Side-chain substitutions in a nanobody against a CYTH domain-containing protein

The target was a CYTH domain-containing protein from Eubacteriales.

Target sequence: MLEVELKASLVNLSTDQIRDSAEKIGFQVKKRLREIDMYFNGNERDFRDTDEALRLRSCQDLSNGGPAQVFITYKGPKQDKVSSTRTEFETSVGELFTMRKLLEALGYQPMYSVDKTRTELCSGQITLCLDCVEGLGNYLELEILAESEVQRDSAVQKLLSLLDLLQVPRDNMTRKSYLELLYFPER

Starting nanobody, numbered sequentially along the chain: QVQLVESGGGLVQAGGSLRLSCAASGYTSDNFIIGWFRQAPGKEREGVAAMSWSEGDPLYADSVKGRFTISRDKGKNTVYLQMDSLKPEDTATYYCAALDSGNPDDLDFHWGQGTQVTVSS

Folding the sequences together gives this model.
Amino acid sequence: MLEVELKASLVNLSTDQIRDSAEKIGFQVKKRLREIDMYFNGNERDFRDTDEALRLRSCQDLSNGGPAQVFITYKGPKQDKVSSTRTEFETSVGELFTMRKLLEALGYQPMYSVDKTRTELCSGQITLCLDCVEGLGNYLELEILAESEVQRDSAVQKLLSLLDLLQVPRDNMTRKSYLELLYFPER
Amino acid sequence: QVQLVESGGGLVQAGGSLRLSCAASGYTSDNFIIGWFRQAPGKEREGVAAMSWSEGDPLYADSVKGRFTISRDKGKNTVYLQMDSLKPEDTATYYCAALDSGNPDDLDFHWGQGTQVTVSS
């Protein structure tokens, strides 16, 4: 499974206007989330060198006020020069603190955190996220999950054309994760 | 087999009007976005106007707001771009384009062949 994804900075752009534009062409707000991520480095390889990520995510649905859900996620290296597409494995875990201690006992070290508020909009199979990231500002992500790498390039072009319709400049795009933007801006 | 066929381009004096049409076929659902892009020589392709095929208000680029109107006729499977108060900077090849967000097997953004619009000063 591939997460085909584009990310763009919304510096000097109105997030409210972009949300309104997305709604006009059929996107609907589905969730408002608070996501607090804790990133771990590997125990035998440096994930910064291999372009991998391992994280624990605490995700609070701000729309319904329920308890936070916790997820463990592995992301593989980026697969192309335009998008942030990666292989992704994710599952829920029962409790954040115990899972953190489990990973530490196995030699994984918590290194960095990312704290964001996300408005998630959907149209069919496409997800549009409007993020306010602590320490960075506002970002947009467009995403489709693809079954295979054969479909990746077409999916990227679909998302690029959608970005153009929303009038987000392609120069605002970045392949860097929020982790990289916050902690490794020179790489 | 999504197919988009544009028509209605041509040469027009500044301040004039044109109406572009795009006949759409081959969609498996009504859950798609359809609209118009344009590309002038030596410039990047840009979005002009778009709408959800089923519902929703039209979206316009700032450069065309108040001058261009997108509409559709579901009975004819056709989307239109009414272009009024045309300026020389509107000169471009105009492309009809569609994104089927409701078909998980269709990951393409679909494009017509384009129709030329030339606005003389």

All structures and outcomes were computed rather than measured, so every statement about binding is a prediction drawn from a modelled interface.

1. Asn31Ile, in the binder's CDR1, ranked lower than the starting design, which remained the incumbent, the best design so far and the basis for the next mutant. Asparagine had grazed target Ser123 and Gly124, whereas isoleucine found no steady partner. A polar side chain may have suited this spot better.

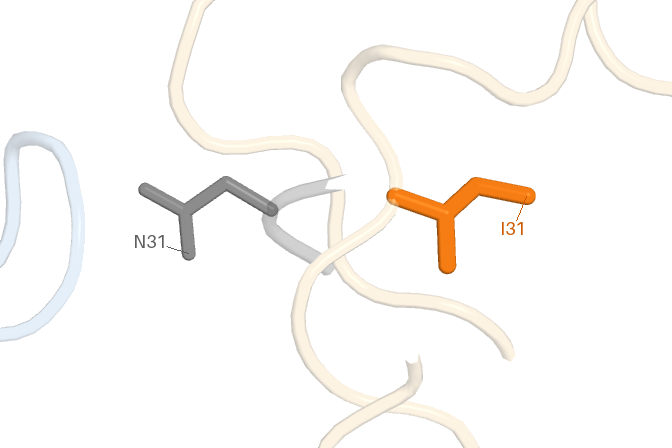
Asn31Ile with the old binder laid onto the new pose, the old side chain gray and the new orange; target residues, blue in close-ups, are too distant to appear here. Throughout, dashed lines are the polar contacts of just the one model drawn; the text follows the consensus of the predictions, so the two can differ.

2. Asp57Ser, in CDR2, left predicted affinity about the same and was not kept. Serine rested against target Lys24 as aspartate had, and binder Pro104 gained contact with target Gln125. A negative charge beside this lysine was apparently dispensable.

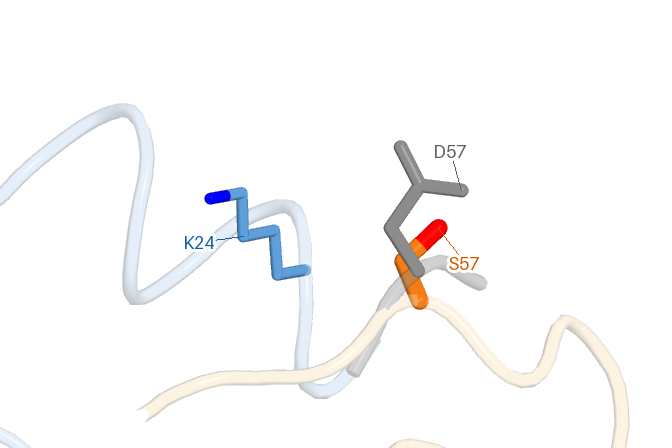
Asp57Ser beside target Lys24.

3. Ser52His, in CDR2, ranked higher and became the incumbent. Serine had lain against target Ile25; histidine kept that contact and extended it to Gly26. The larger ring probably covered more of the surface where the target's helix gave way to a loop.

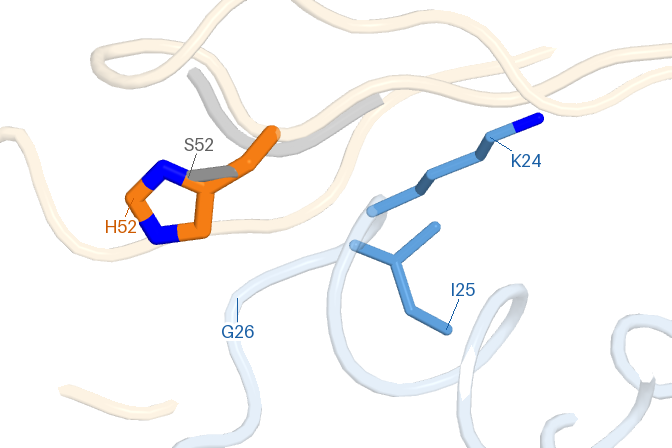
Ser52His with target Lys24, Ile25 and Gly26.

4. Ser101Leu, in CDR3, decreased predicted affinity. The side chain exchanged target Ser123 for Ile126, while binder Leu99 lost its own contact with Ile126 and binder Leu59 gained one with target Lys24. In this background, one leucine may simply have displaced another.

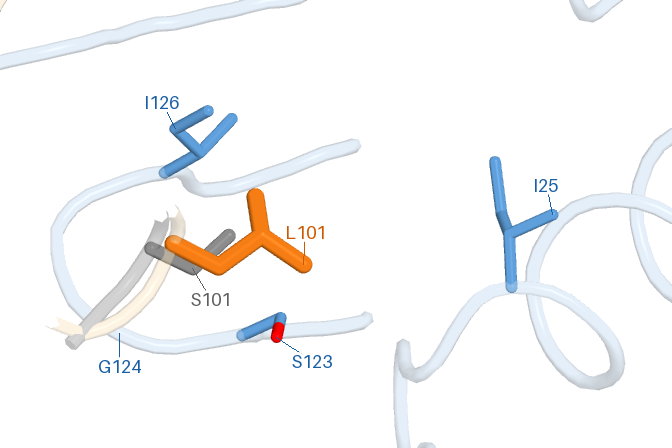
Ser101Leu with target Ile25, Ser123, Gly124 and Ile126.

5. Pro58Gln in CDR2, with Asn103Leu and Leu107Phe in CDR3, ranked far lower. Binder positions 58 and 103 stayed peripheral. Phenylalanine retained leucine's contacts with target Ile144, Ala146 and Gln151 and added Ser154 and Ala155. However, the binder lost hydrogen bonds to target Ser154 and Gln167, along with contact at Ile126. The bulkier ring may have shifted the binder, although no substitution was tested separately.

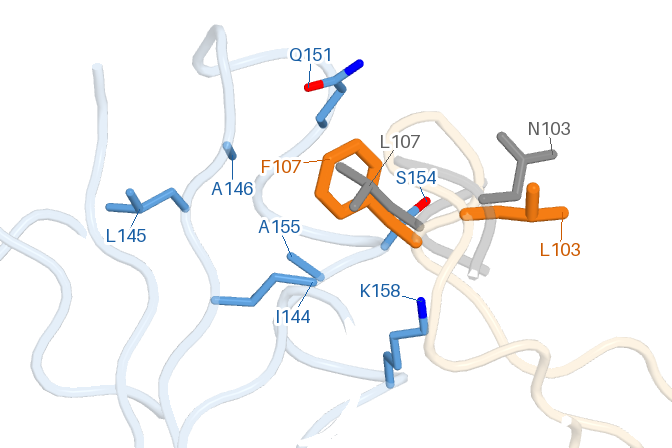
Leu107Phe and Asn103Leu with target residues including Ile144, Ala146, Gln151 and Lys158.

6. Asn31Ala, in CDR1, was expected to hurt binding. Like isoleucine, alanine gave up the light contact with target Ser123 and Gly124. Since both a small and a large nonpolar residue did worse, the asparagine amide seemed to matter more than size.

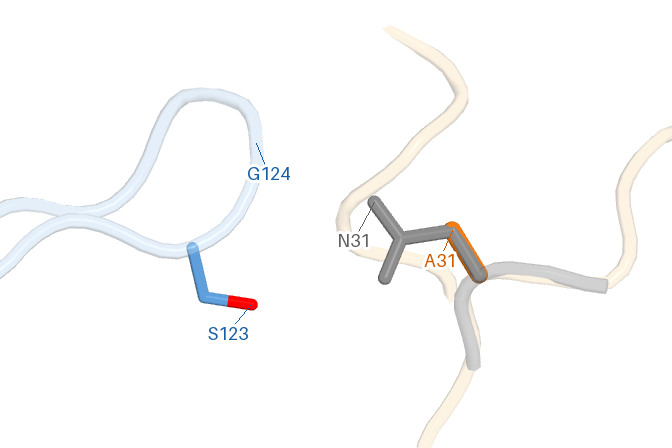
Asn31Ala near target Ser123 and Gly124.

7. Asp108Asn, in CDR3, ranked about level with the incumbent and was set aside. A hydrogen bond to target Ser154 gave way to glancing contact with Ser154 and Lys158, and binder Asp62 lost its backbone hydrogen bond to target Gln167. Neither bond appeared essential.

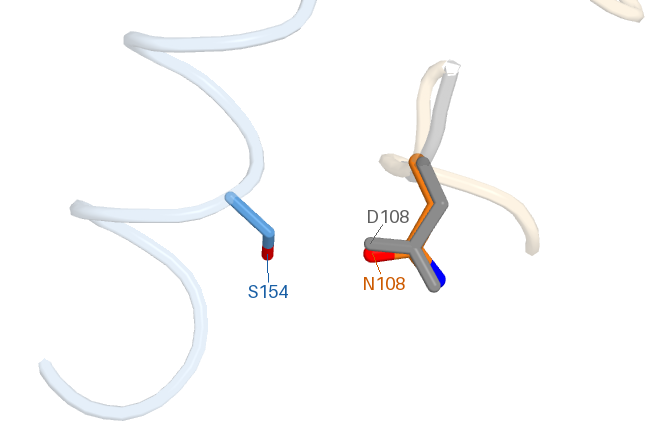
Asp108Asn beside target Ser154.

8. With Leu59Asp, in CDR2, predicted affinity decreased. Leucine had covered target Ser21 and Ile25. Aspartate formed a hydrogen bond to Ser21 and a salt bridge with target Lys24 but left Ile25, and binder Leu107 lost contact with target Ala146. The new polar interactions probably did not repay the lost hydrophobic packing and the cost of stripping water from a carboxylate.

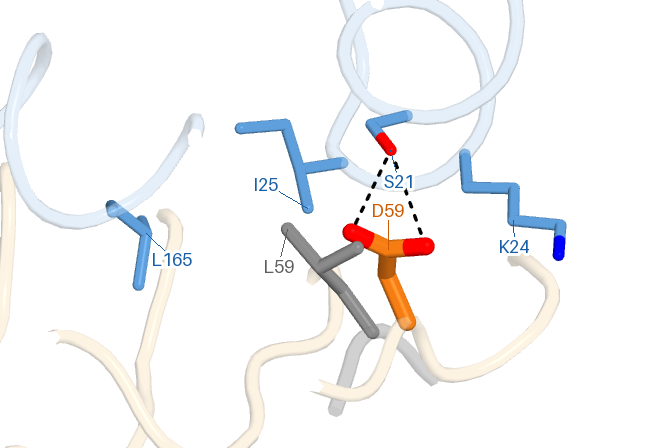
Leu59Asp with target Ser21, Lys24, Ile25 and Leu165.

9. Asp57Gly, in CDR2, made no clear difference to the ranking, and the incumbent stood. Where aspartate had leaned on target Lys24, glycine only brushed Lys24 and Ile25. As the serine mutant had suggested, this side chain seemed to contribute little.

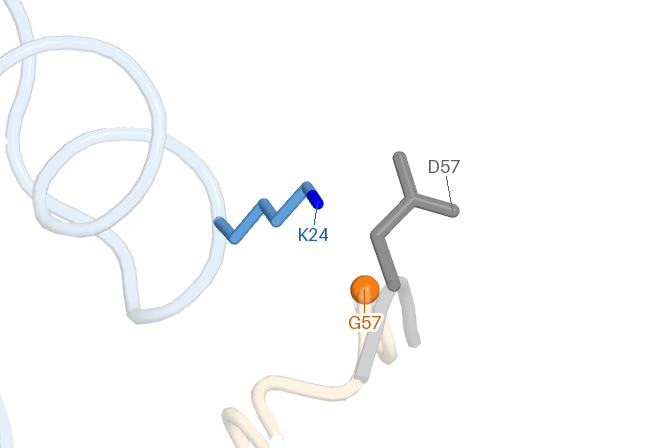
Asp57Gly beside target Lys24.

10. Phe109Pro, in CDR3, greatly increased predicted affinity and was carried forward. Phenylalanine had contacted target Lys158, Ser161 and Leu165; proline sat against Gln157 and Lys158 on the same helix. Binder Leu99 meanwhile left target Ile126 and gained Ser161 and Leu162. Removing the aromatic ring may have let Leu99 settle against the helix, and proline may also have stiffened the loop.

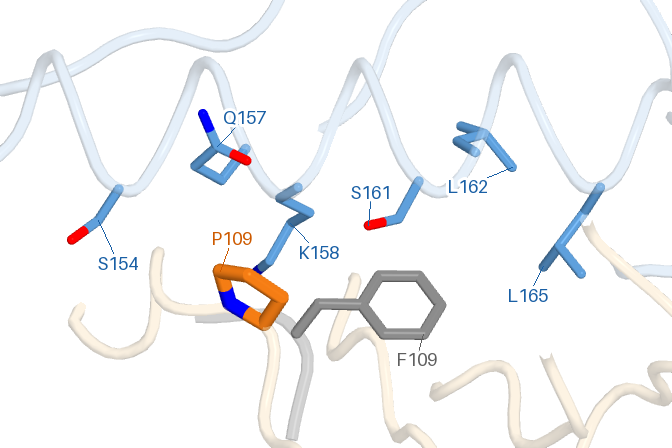
Phe109Pro with target residues including Gln157, Lys158, Ser161, Leu162 and Leu165.

11. Leu99Lys, in CDR3, ranked far lower. Leucine had nestled among target Lys158, Ser161 and Leu162, but the mutant could not be placed reliably on the target. Burying a positive charge between a leucine and another lysine was a plausible cause.

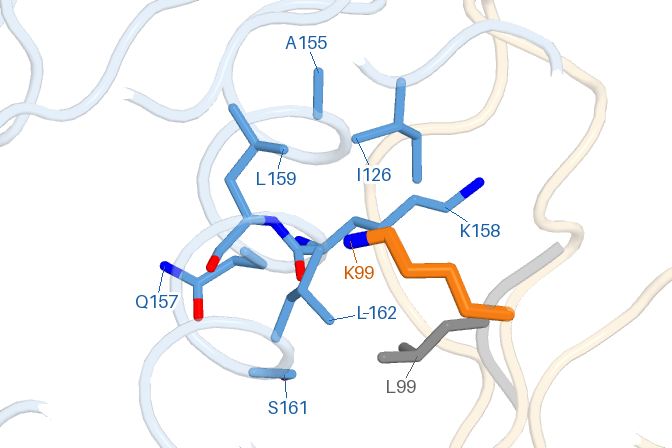
Leu99Lys laid onto the earlier design's pose, with target residues including Lys158, Ser161 and Leu162.

12. Phe32Ile in CDR1, with Ser101Leu and Asp108Arg in CDR3, ranked higher, and all three entered the incumbent. Position 32 had no steady target contact before or after. Leu101 kept serine's contacts with target Ser123 and Ile126 and its backbone hydrogen bond to Gln125, and also reached target Phe27. Arg108 stayed against target Ser154 without aspartate's hydrogen bond. Among other shifts, binder Leu107 gained a backbone hydrogen bond with target Ala155, and binder Gly47 replaced Asp62 as the partner of target Gln167. Ser101Leu had ranked lower on its own, but Leu99 had since vacated Ile126, perhaps making room. The gain could not be assigned to any one substitution.

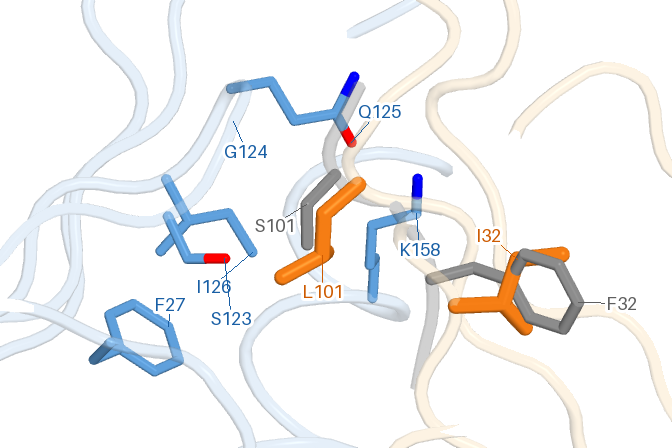
Ser101Leu and Phe32Ile with target residues including Phe27, Ser123, Gln125 and Ile126.

13. Asp57Glu and Pro58Thr in CDR2, with Leu107Arg in CDR3, were together expected to hurt. Glu57 still met target Lys24 but lacked the backbone hydrogen bond, and position 58 remained marginal. Arginine bonded to the backbone of target Leu145 and stayed against Ala146, yet gave up Ile144, Gln151 and the bond to Ala155. Binder Arg45 also approached the like-charged target Arg170. Lost packing and repulsion may both have contributed.

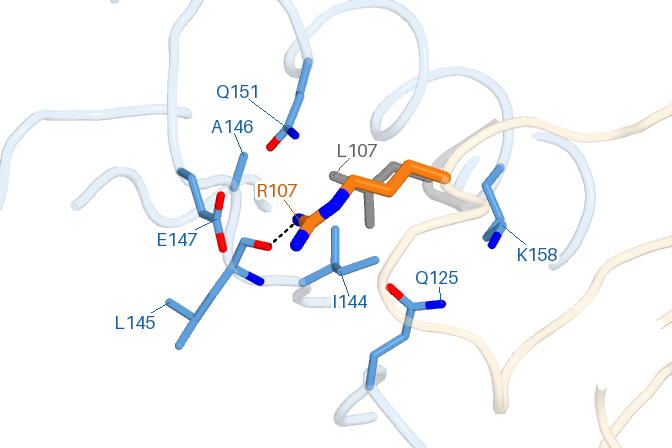
Leu107Arg with target residues including Ile144, Leu145, Ala146 and Gln151.

14. Predicted affinity was essentially unchanged by Arg108His, in CDR3, so arginine stayed. Histidine likewise lay against target Ser154, and binder Asp106 gained a salt bridge with target Lys158 to no evident benefit. Position 108 appeared to accept varied polar residues.

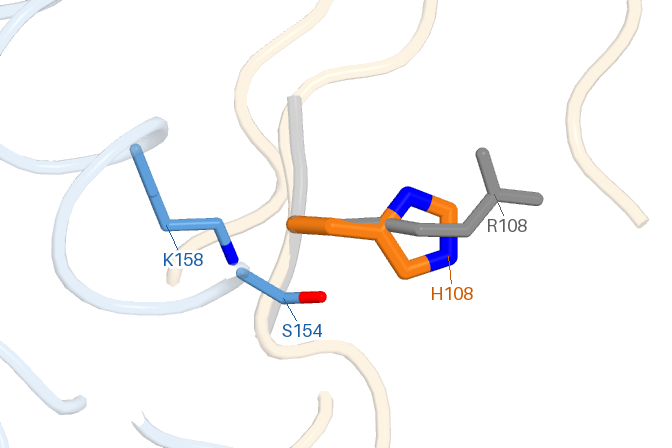
Arg108His with target Ser154 and Lys158.

15. The CDR2 mutant Ala50Glu ranked far lower. Alanine's methyl group had sat against target Leu165, and with glutamate no dependable binding arrangement emerged. This nonpolar contact probably could not accommodate the added length, the charge, or both.

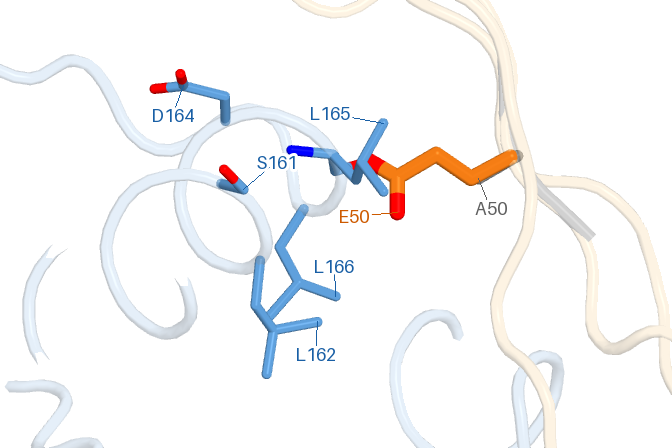
Ala50Glu laid onto the earlier design's pose, with target residues including Leu162, Asp164 and Leu165.

16. Ser29Asn in CDR1, with Asp57Gly and Pro58Thr in CDR2, ranked about the same and was not retained. Position 29 made no steady contact, and position 58 still only skimmed target Lys24. Glycine gave up close packing and a backbone hydrogen bond with that lysine, while binder Leu101 lost contact with target Ser123. These losses were apparently tolerable.

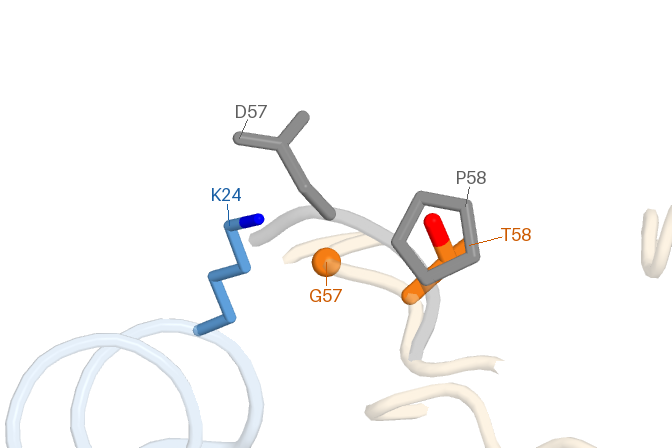
Asp57Gly and Pro58Thr beside target Lys24.

17. Met51Phe in CDR2, with Asp100Trp and Leu107Asn in CDR3, sharply decreased predicted affinity. Position 51 lost a faint contact with target Ile25, while Trp100 preserved the backbone hydrogen bond to target Lys158. Asn107 lay against target Ser154 and Ala155, abandoning Ile144, Ala146, Gln151 and the backbone bond to Ala155. Binder Asp57 and Leu59 also lost interactions with target Lys24. Removing the hydrophobic Leu107 was a likely contributor, though its effect was not isolated.

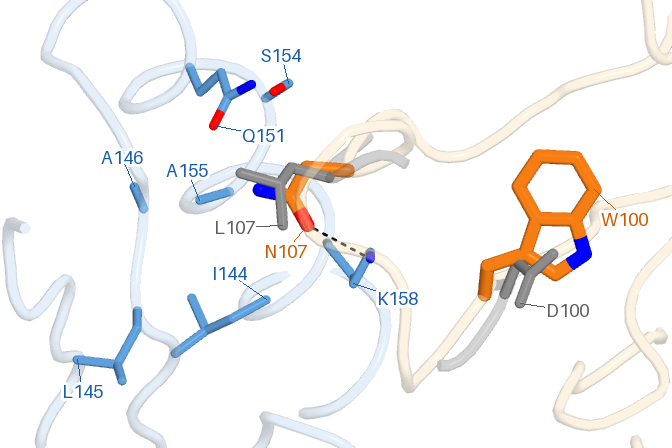
Leu107Asn and Asp100Trp with target residues including Ile144, Ala146, Ala155 and Lys158.

18. Ile33Trp, in CDR1, was expected to hurt binding severely. Isoleucine had fitted against target Ile25, whereas the mutant's position on the target was uncertain. Both side chains are hydrophobic, which suggested that the indole was too large or the wrong shape.

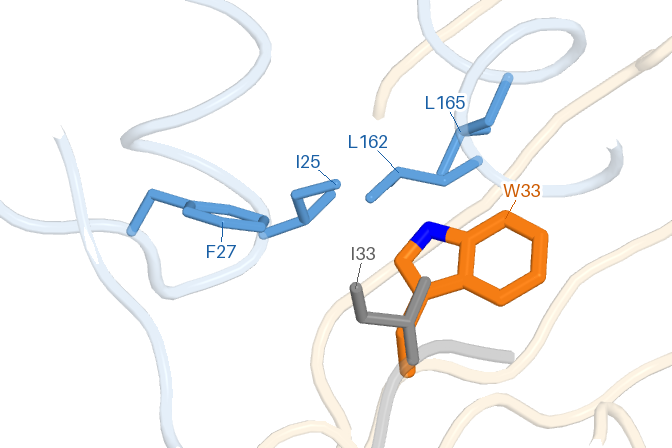
Ile33Trp with target Ile25, Phe27, Leu162 and Leu165.

The best design was mutant 12, which carried Phe32Ile, Ser52His, Ser101Leu, Asp108Arg and Phe109Pro. It ranked far higher than the starting nanobody, and its interface was predicted with confidence.

Final sequence: QVQLVESGGGLVQAGGSLRLSCAASGYTSDNIIIGWFRQAPGKEREGVAAMHWSEGDPLYADSVKGRFTISRDKGKNTVYLQMDSLKPEDTATYYCAALDLGNPDDLRPHWGQGTQVTVSS

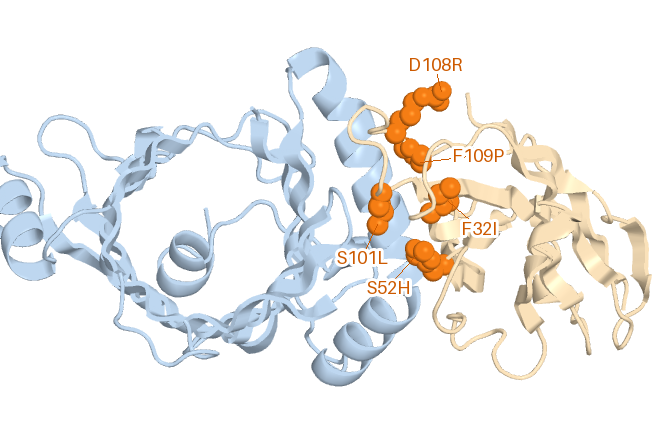
The final complex, with the target pale blue, the binder pale orange and the side chains that differ from the start as orange spheres.

The predictions favored closely fitted nonpolar side chains at the positions that carried the interface: binder Ile33 and Leu59 on target Ile25, binder Ala50 on target Leu165, binder Leu99 on target Ser161 and Leu162, and binder Leu107 on target Ile144 and Ala146. The case for Leu107 rested only on combined substitutions, as did that for Leu101 beside target Phe27 and Ile126. Framework Phe37 also met target Leu165 but was never varied. Around this core, the predictions preferred histidine at binder position 52, proline at 109 and asparagine at 31, which in the final model hydrogen-bonded to target Ser123. The CDR3 backbone added hydrogen bonds to target Gln125, Ala155 and Lys158, while binder positions 57 and 108 tolerated change. The predictions disfavored charge at binder positions 50, 59 and 99, a bulky ring at 33 and nonpolar residues at 31, and at position 59 even a new salt bridge did not make up for a lost hydrophobic contact.